# A minibinder against a helical face of a bacterial ATPase

The target was a bacterial ATPase, or possibly one domain of it. Its binding site was a mostly helical surface, where a hydrophobic patch lay beside a run of acidic side chains. Every structure and binding effect described here was predicted by computation, not measured.

Target sequence: MRIESFRDLLNWTSGYHQHLSHCLARSAKHHSDERSKMLLDHLADKEIQLSDTVSGFKEIAADNALSTWCTEHLDQHPLLDNTVDDKAFAAMTNAEIITEVENLHQQLILLYQNLLGRSHPPQMQQLLVEIHDLEKSEAQQMMQGANRLEDI

Starting binder, 68 residues: SEEARRLREEVERVFKRRRRALREEARRSGRGREIQRLLRFLRFKEIVAQIYVDAGEFEKAKELLVDN

The two are predicted to dock like this:
Amino acid sequence: MRIESFRDLLNWTSGYHQHLSHCLARSAKHHSDERSKMLLDHLADKEIQLSDTVSGFKEIAADNALSTWCTEHLDQHPLLDNTVDDKAFAAMTNAEIITEVENLHQQLILLYQNLLGRSHPPQMQQLLVEIHDLEKSEAQQMMQGANRLEDI
Amino acid sequence: SEEARRLREEVERVFKRRRRALREEARRSGRGREIQRLLRFLRFKEIVAQIYVDAGEFEKAKELLVDN
Repeated sequence: MRIESFRDLLNWTSGYHQHLSHCLARSAKHHSDERSKMLLDHLADKEIQLSDTVSGFKEIAADNALSTWCTEHLDQHPLLDNTVDDKAFAAMTNAEIITEVENLHQQLILLYQNLLGRSHPPQMQQLLVEIHDLEKSEAQQMMQGANRLEDI
Repeated sequence: SEEARRLREEVERVFKRRRRALREEARRSGRGREIQRLLRFLRFKEIVAQIYVDAGEFEKAKELLVDN
């Protein structure tokens, strides 16, 4: 998908979390371990909540004045690729699941860090900072919650 | 432009009032984390409103002042 506006970036970001939620939920249905199914369902629920949160920011930014920014072409993340198995986590241990989900969030945070490293009008820079900080804060909270579930 | 300057000041005034009200609610309810997420929404809206003012899109900026 080509990203030609800030609204497109937020739509893509919301879709990233939605797709990840789908993969986690599908993996839960096909995982053989009951504790892993619970972790996967918990993470799927948190990812869809984050997708909805980002969609709320997208709705604020849904206007033409904001739609003419952004020339960055974003490659699809592997989990967003049509060839990626939507049961990717079904054979993973809980530690592997947590590590992979954390890695996927770090890739997204790095994307926003790279965008912030470019020259933008000051107000657009401020909008990017808000989304970057949201993603970082929500990922930290999600991973802390996931680790607490594993501590029994 | 004078209209833009006046609207820019109005945007700042409205969102400052909204943030104050939301912070007061947070103290009463004890839902600090949830309220911080809502404060981020308000900051985002204020930035968008100022972008509209700078672009001369005054009616769109005004819509954000009444849409809470």

The target's hydrophobic patch included F6, F57, I60, L66 and L127, and its acidic run comprised E130, D133 and E138. The binder laid its second helix across both, presenting F41, F44, I47, V48 and I51 to the patch and R37, R40 and R43 to the acids.

Each step changed the parent sequence, meaning the best design up to that point, and was compared with it. All changed positions belong to the binder.

## The middle of the binding helix

Step 1 changed R to I at position 40 and F to L at position 41, and predicted affinity was sharply reduced. In the parent, R40 had formed a salt bridge with target E130, while F41 lay against target T53, G56, F57 and I60. The variant could not be placed reliably on the target. Losing either the charge or the broad ring might have been responsible.

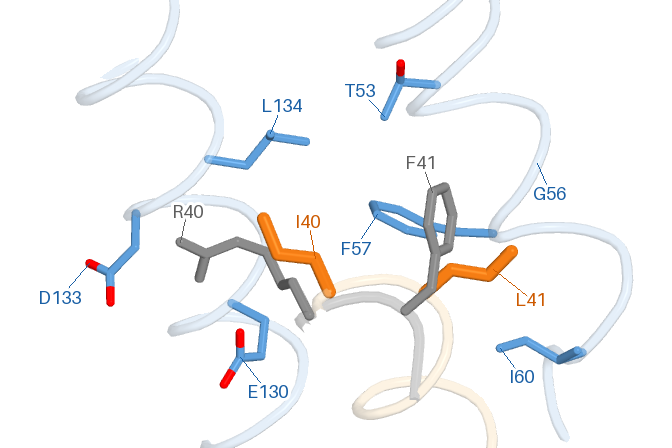
R to I at 40 and F to L at 41 near target T53, F57 and E130, with old side chains gray, new ones orange and target residues blue. Each close-up shows one of several predicted models, with close polar atoms joined by dashes; the text follows the consensus of the predictions, so the two can differ.

In step 2, R to H at position 40 was roughly neutral for predicted binding. Histidine replaced the salt bridge to target E130 with a hydrogen bond and still touched target D133 and L134, though no longer F57. A shorter hydrogen-bonding side chain could apparently stand in for arginine here. The parent sequence was retained.

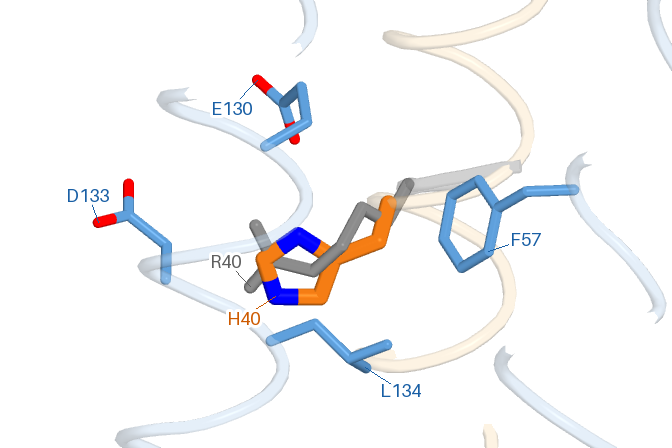
R to H at 40, with target F57, E130, D133 and L134.

Step 3 combined R to Y at position 40, F to M at position 44 and D to T at position 54. Against the parent sequence, it ranked lower for computed binding. Y40 stayed against target D133 and L134 but made no bond to E130. M44 kept target F57, L127 and I131 while losing F6, I60 and A61, and T54 gave up a hydrogen bond to target Q123. The two lost polar links were plausible causes, though neither was isolated.

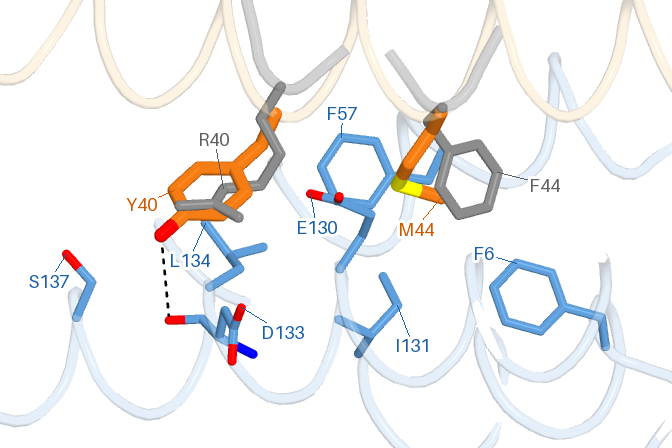
F to M at 44 and R to Y at 40, with target F6, F57, E130 and L134.

With F to V at position 44, step 4 was predicted to increase affinity. The phenylalanine had reached target F6, F57, I60, A61, L127 and I131, whereas valine touched only F57, I60 and E130. Meanwhile, binder R40 gained a hydrogen bond to the backbone of target E130. The compact side chain may have let the helix settle more comfortably, a reminder that touching more residues need not mean fitting better. V44 was carried forward.

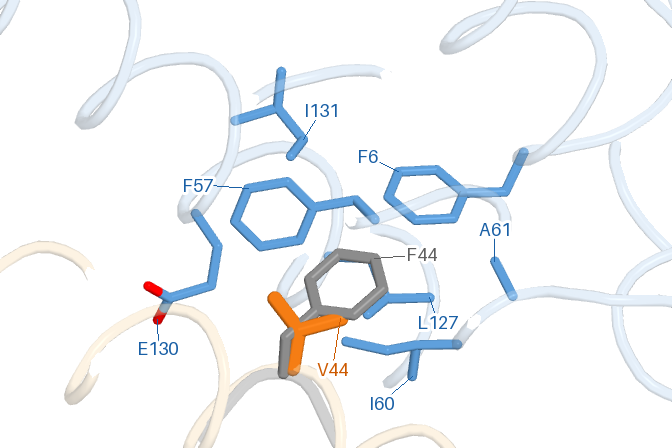
F to V at 44, with target F6, F57, I60, L127 and E130.

## Facing the acidic run

Step 5 changed R to Y at position 37, R to Y at position 40 and R to T at position 43, and binding was expected to be far weaker than the parent's. R37 had paired with target E138, and both R40 and R43 with target E130. No dependable bound arrangement emerged. Stripping so much positive charge from a face opposite carboxylates probably removed much of the attraction.

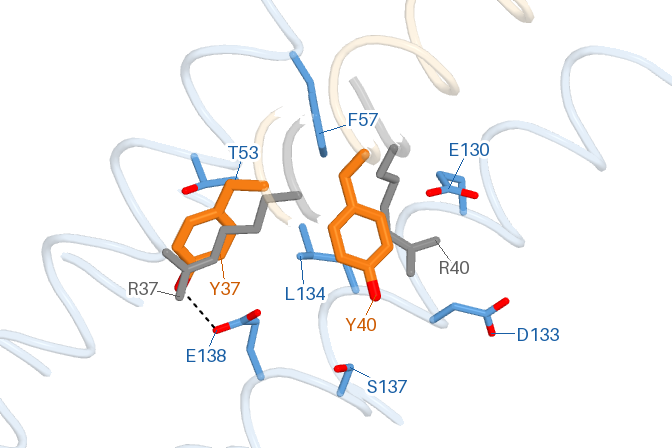
R to Y at both 37 and 40, with target E130, D133, L134 and E138.

In step 6, R to L at position 40, I to V at position 47 and K to N at position 60 were together expected to weaken the complex greatly. The variant's placement was uncertain. In the parent, I47 had rested on target Q123, Q126 and L127, while binder K60 had no consistent partner. Leucine could not reproduce arginine's polar bonds to target E130, and valine offered less reach than isoleucine, so either might have contributed.

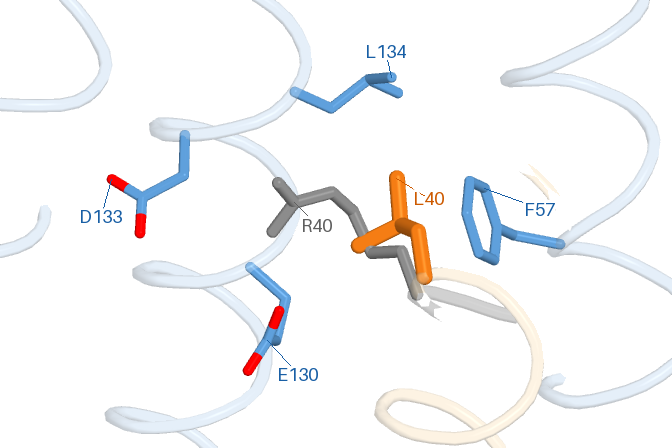
R to L at 40, with target F57, E130, D133 and L134.

After R to E at position 43 and A to Q at position 55 in step 7, modelled affinity was reduced. E43 put a negative charge close to target E130, where arginine had made a salt bridge. Q55 gained a hydrogen bond to the backbone of target A65, but repulsion between the two carboxylates likely outweighed it.

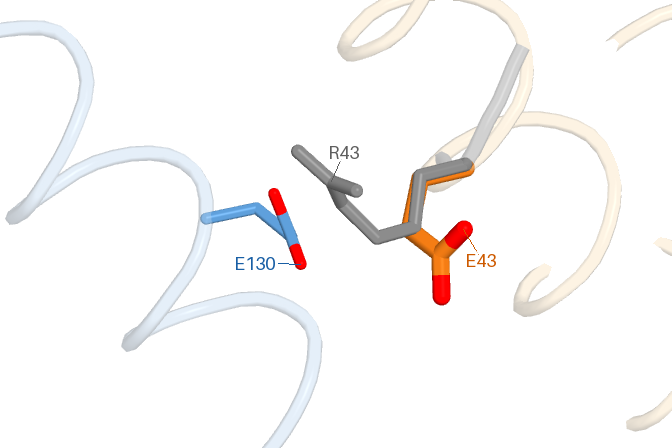
R to E at 43, with target E130.

## Across the hydrophobic patch

In step 8, F to Q at position 41 was strongly unfavorable for predicted binding. The ring had covered target T53, G56 and F57, and glutamine kept only F57. Because glycine has no side chain, it leaves a shallow spot on a helix where a flat ring can lie. A flexible, polar amide was presumably a poor cover for that spot. With no accompanying change, the loss could be traced to position 41 itself.

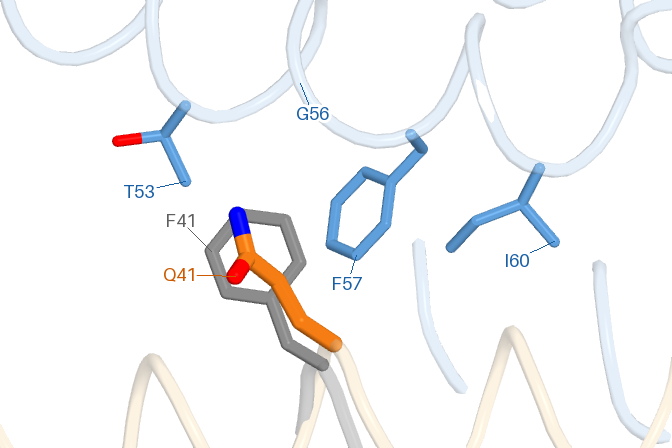
F to Q at 41, with target T53, G56, F57 and I60.

Step 9, with V to F at position 44 and K to F at position 45, ranked far below the parent sequence for computed binding. Both original residues had touched target I60, and the variant found no convincing position on the target. Restoring F44 reversed the earlier gain, and a second ring beside it may have added crowding.

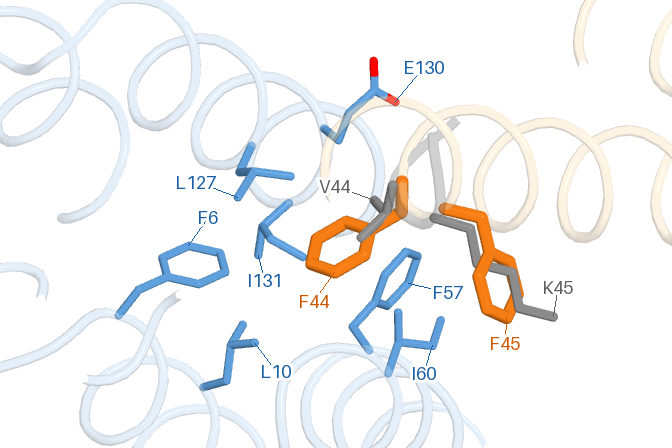
V to F at 44 and K to F at 45, with target F6, F57, I60 and L127.

Given R to Y at position 40, V to L at position 44 and K to W at position 45 in step 10, affinity was predicted to fall steeply. The modelled complex was too uncertain to supply new contacts. The changes removed the arginine bonded to target E130 and added bulk where the parent met target F57 and I60, and either could have disturbed the fit.

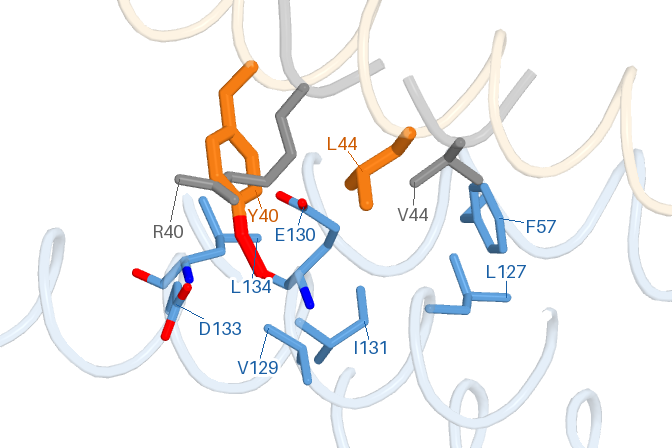
R to Y at 40 and V to L at 44, with target F57, L127, E130 and L134.

For step 11, with V to T at position 44, K to R at position 45 and V to L at position 48, expected binding was much weaker than the parent's. All three original residues had touched target I60, and again no trustworthy placement resulted. Threonine resembles valine in shape but would bring a hydroxyl to a largely nonpolar surface, while leucine needs more room. These remained possible explanations only.

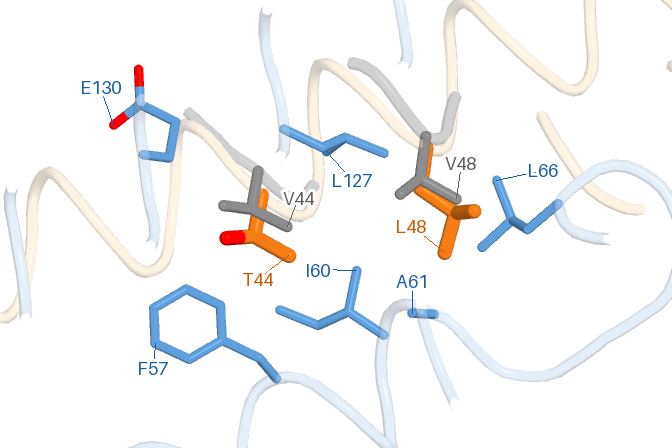
V to T at 44 and V to L at 48, laid onto the parent's pose, with target F57, I60, L66 and L127.

In step 12, R to K at position 37 and V to I at position 48 were expected to weaken the complex. Lysine preserved the salt bridge to target E138, while I48 touched target A61 in place of I60. The extra carbon may have shifted the packing, but the contacts did not clearly explain why two such conservative changes carried a cost.

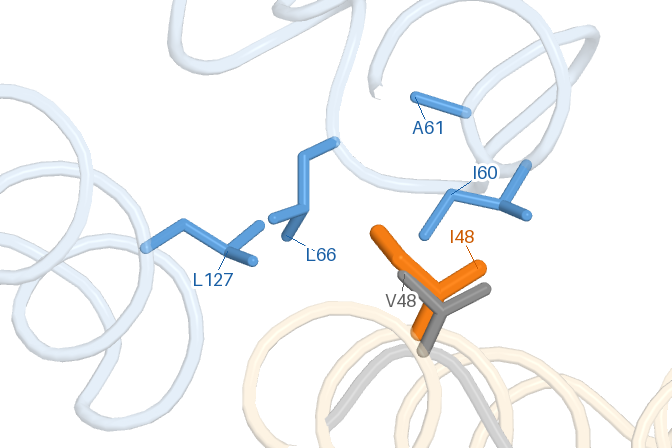
V to I at 48, with target I60, A61, L66 and L127.

After F to L at position 41, V to I at position 48 and K to E at position 60 in step 13, predicted affinity was greatly reduced. The binder had no well-defined position on the target. Given step 8, losing the ring over target G56 was a reasonable suspect, although the changes at 48 and 60 could not be cleared.

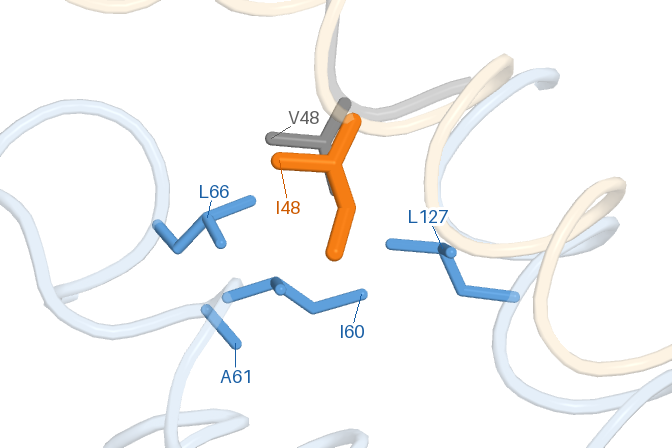
V to I at 48, shown beside target I60, A61, L66 and L127.

## The early turns of the binding helix

In step 14, R to L at position 37 was about neutral for modelled binding. The salt bridge to target E138 disappeared, and leucine leaned on target T53 instead. Exposed salt bridges compete with water and often contribute little, so modest packing may have compensated. The parent sequence remained the one from step 4.

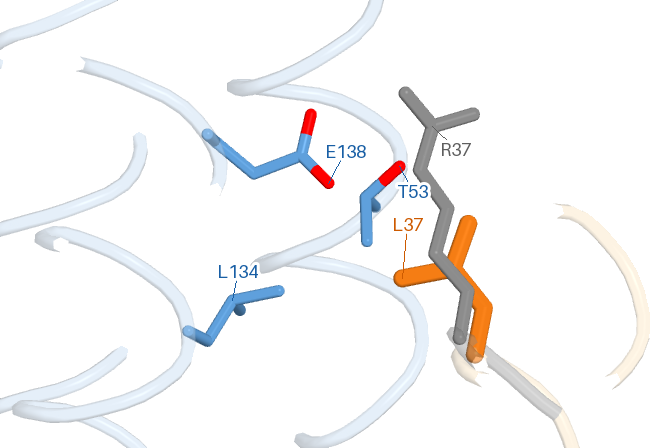
R to L at 37, with target T53, L134 and E138.

Step 15 combined Q to N at position 36, R to H at position 40 and E to A at position 63, and ranked above the parent sequence for predicted binding. N36 formed a hydrogen bond with target S137, where glutamine had lacked a stable contact. H40 hydrogen-bonded to target E130, and binder position 63 had no lasting contact before or after. Binder R37 also gained target T53, and binder V44 gained target L127. Since H40 alone had been neutral in an earlier parent, the new bond to S137 was an appealing but unproven explanation. All three changes were carried forward.

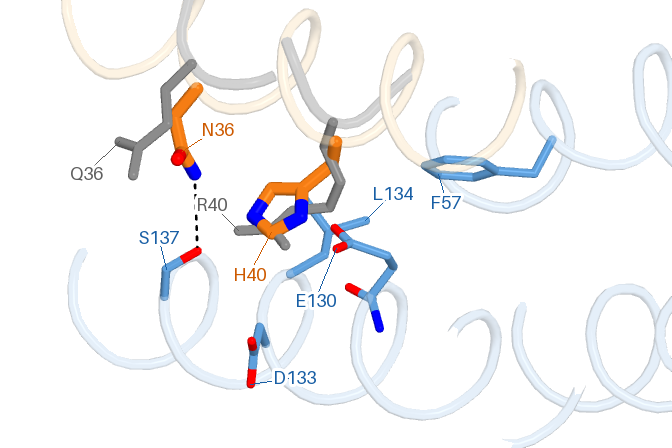
R to H at 40 and Q to N at 36, with target E130, D133, L134 and S137.

With S to T at position 29 and R to Q at position 33 in step 16, affinity was predicted to rise. Q33 still lay against target Q141, but its hydrogen bond went to target E138, whereas arginine's had gone to Q141. Position 29, in the first helix, made no persistent target contact in either form. The shorter amide may have suited this edge, though an indirect effect of T29 was also possible. Both changes entered the parent sequence.

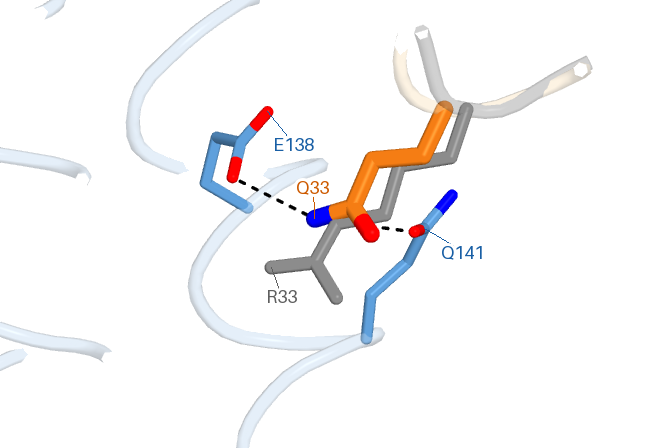
R to Q at 33, with target E138 and Q141.

For step 17, with R to L at position 37 and F to A at position 41, binding was expected to be far weaker than the parent's. L37 touched target E138 without a salt bridge, and A41 only grazed target F57 and I60. Binder Q33 also lost its hydrogen bond to target E138, as did H40 its bond to the backbone of target E130. L37 had been tolerated alone in an earlier parent, which pointed toward the missing ring as the larger cost.

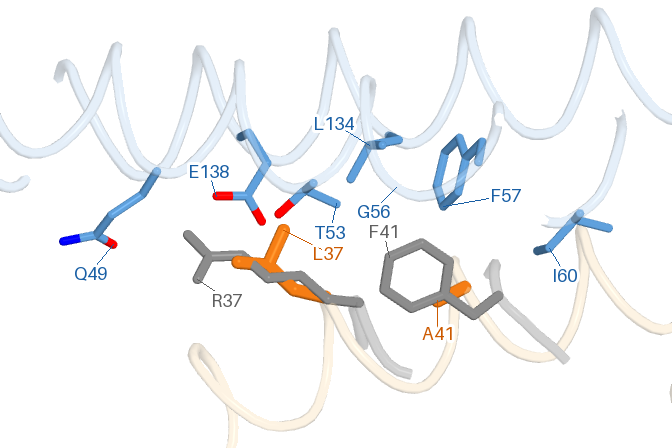
R to L at 37 and F to A at 41, with target T53, G56, F57, I60 and E138.

## The interface as a whole

The best design came from step 16, and its predicted binding was far better than the starting binder's. It carried T29, Q33, N36, H40, V44 and A63.

Final sequence: SEEARRLREEVERVFKRRRRALREEARRTGRGQEINRLLHFLRVKEIVAQIYVDAGEFEKAKALLVDN

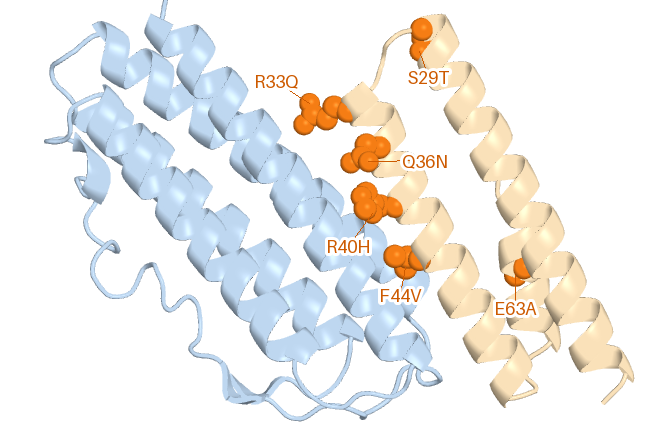
The whole final complex, with the target pale blue, the binder pale orange and side chains that differ from the start as orange spheres.

Over the hydrophobic patch, the predictions favored phenylalanine at binder position 41, covering target T53, G56 and F57, and a compact valine at 44. Binder I47, V48 and I51 continued that nonpolar stripe. Opposite target E130, they favored histidine or arginine at 40 and a positive side chain at 43. At the edge, the best design offered amides at 33 and 36 to target E138 and S137, although neither was tested alone, and position 37 tolerated either arginine or leucine.

The predictions argued most clearly against giving up the ring at 41. On the less direct evidence of combined changes, they also disfavored an acid at 43, aliphatic residues or tyrosine at 40, extra bulk at 45 or 48, and removing the arginines at 37, 40 and 43 all at once.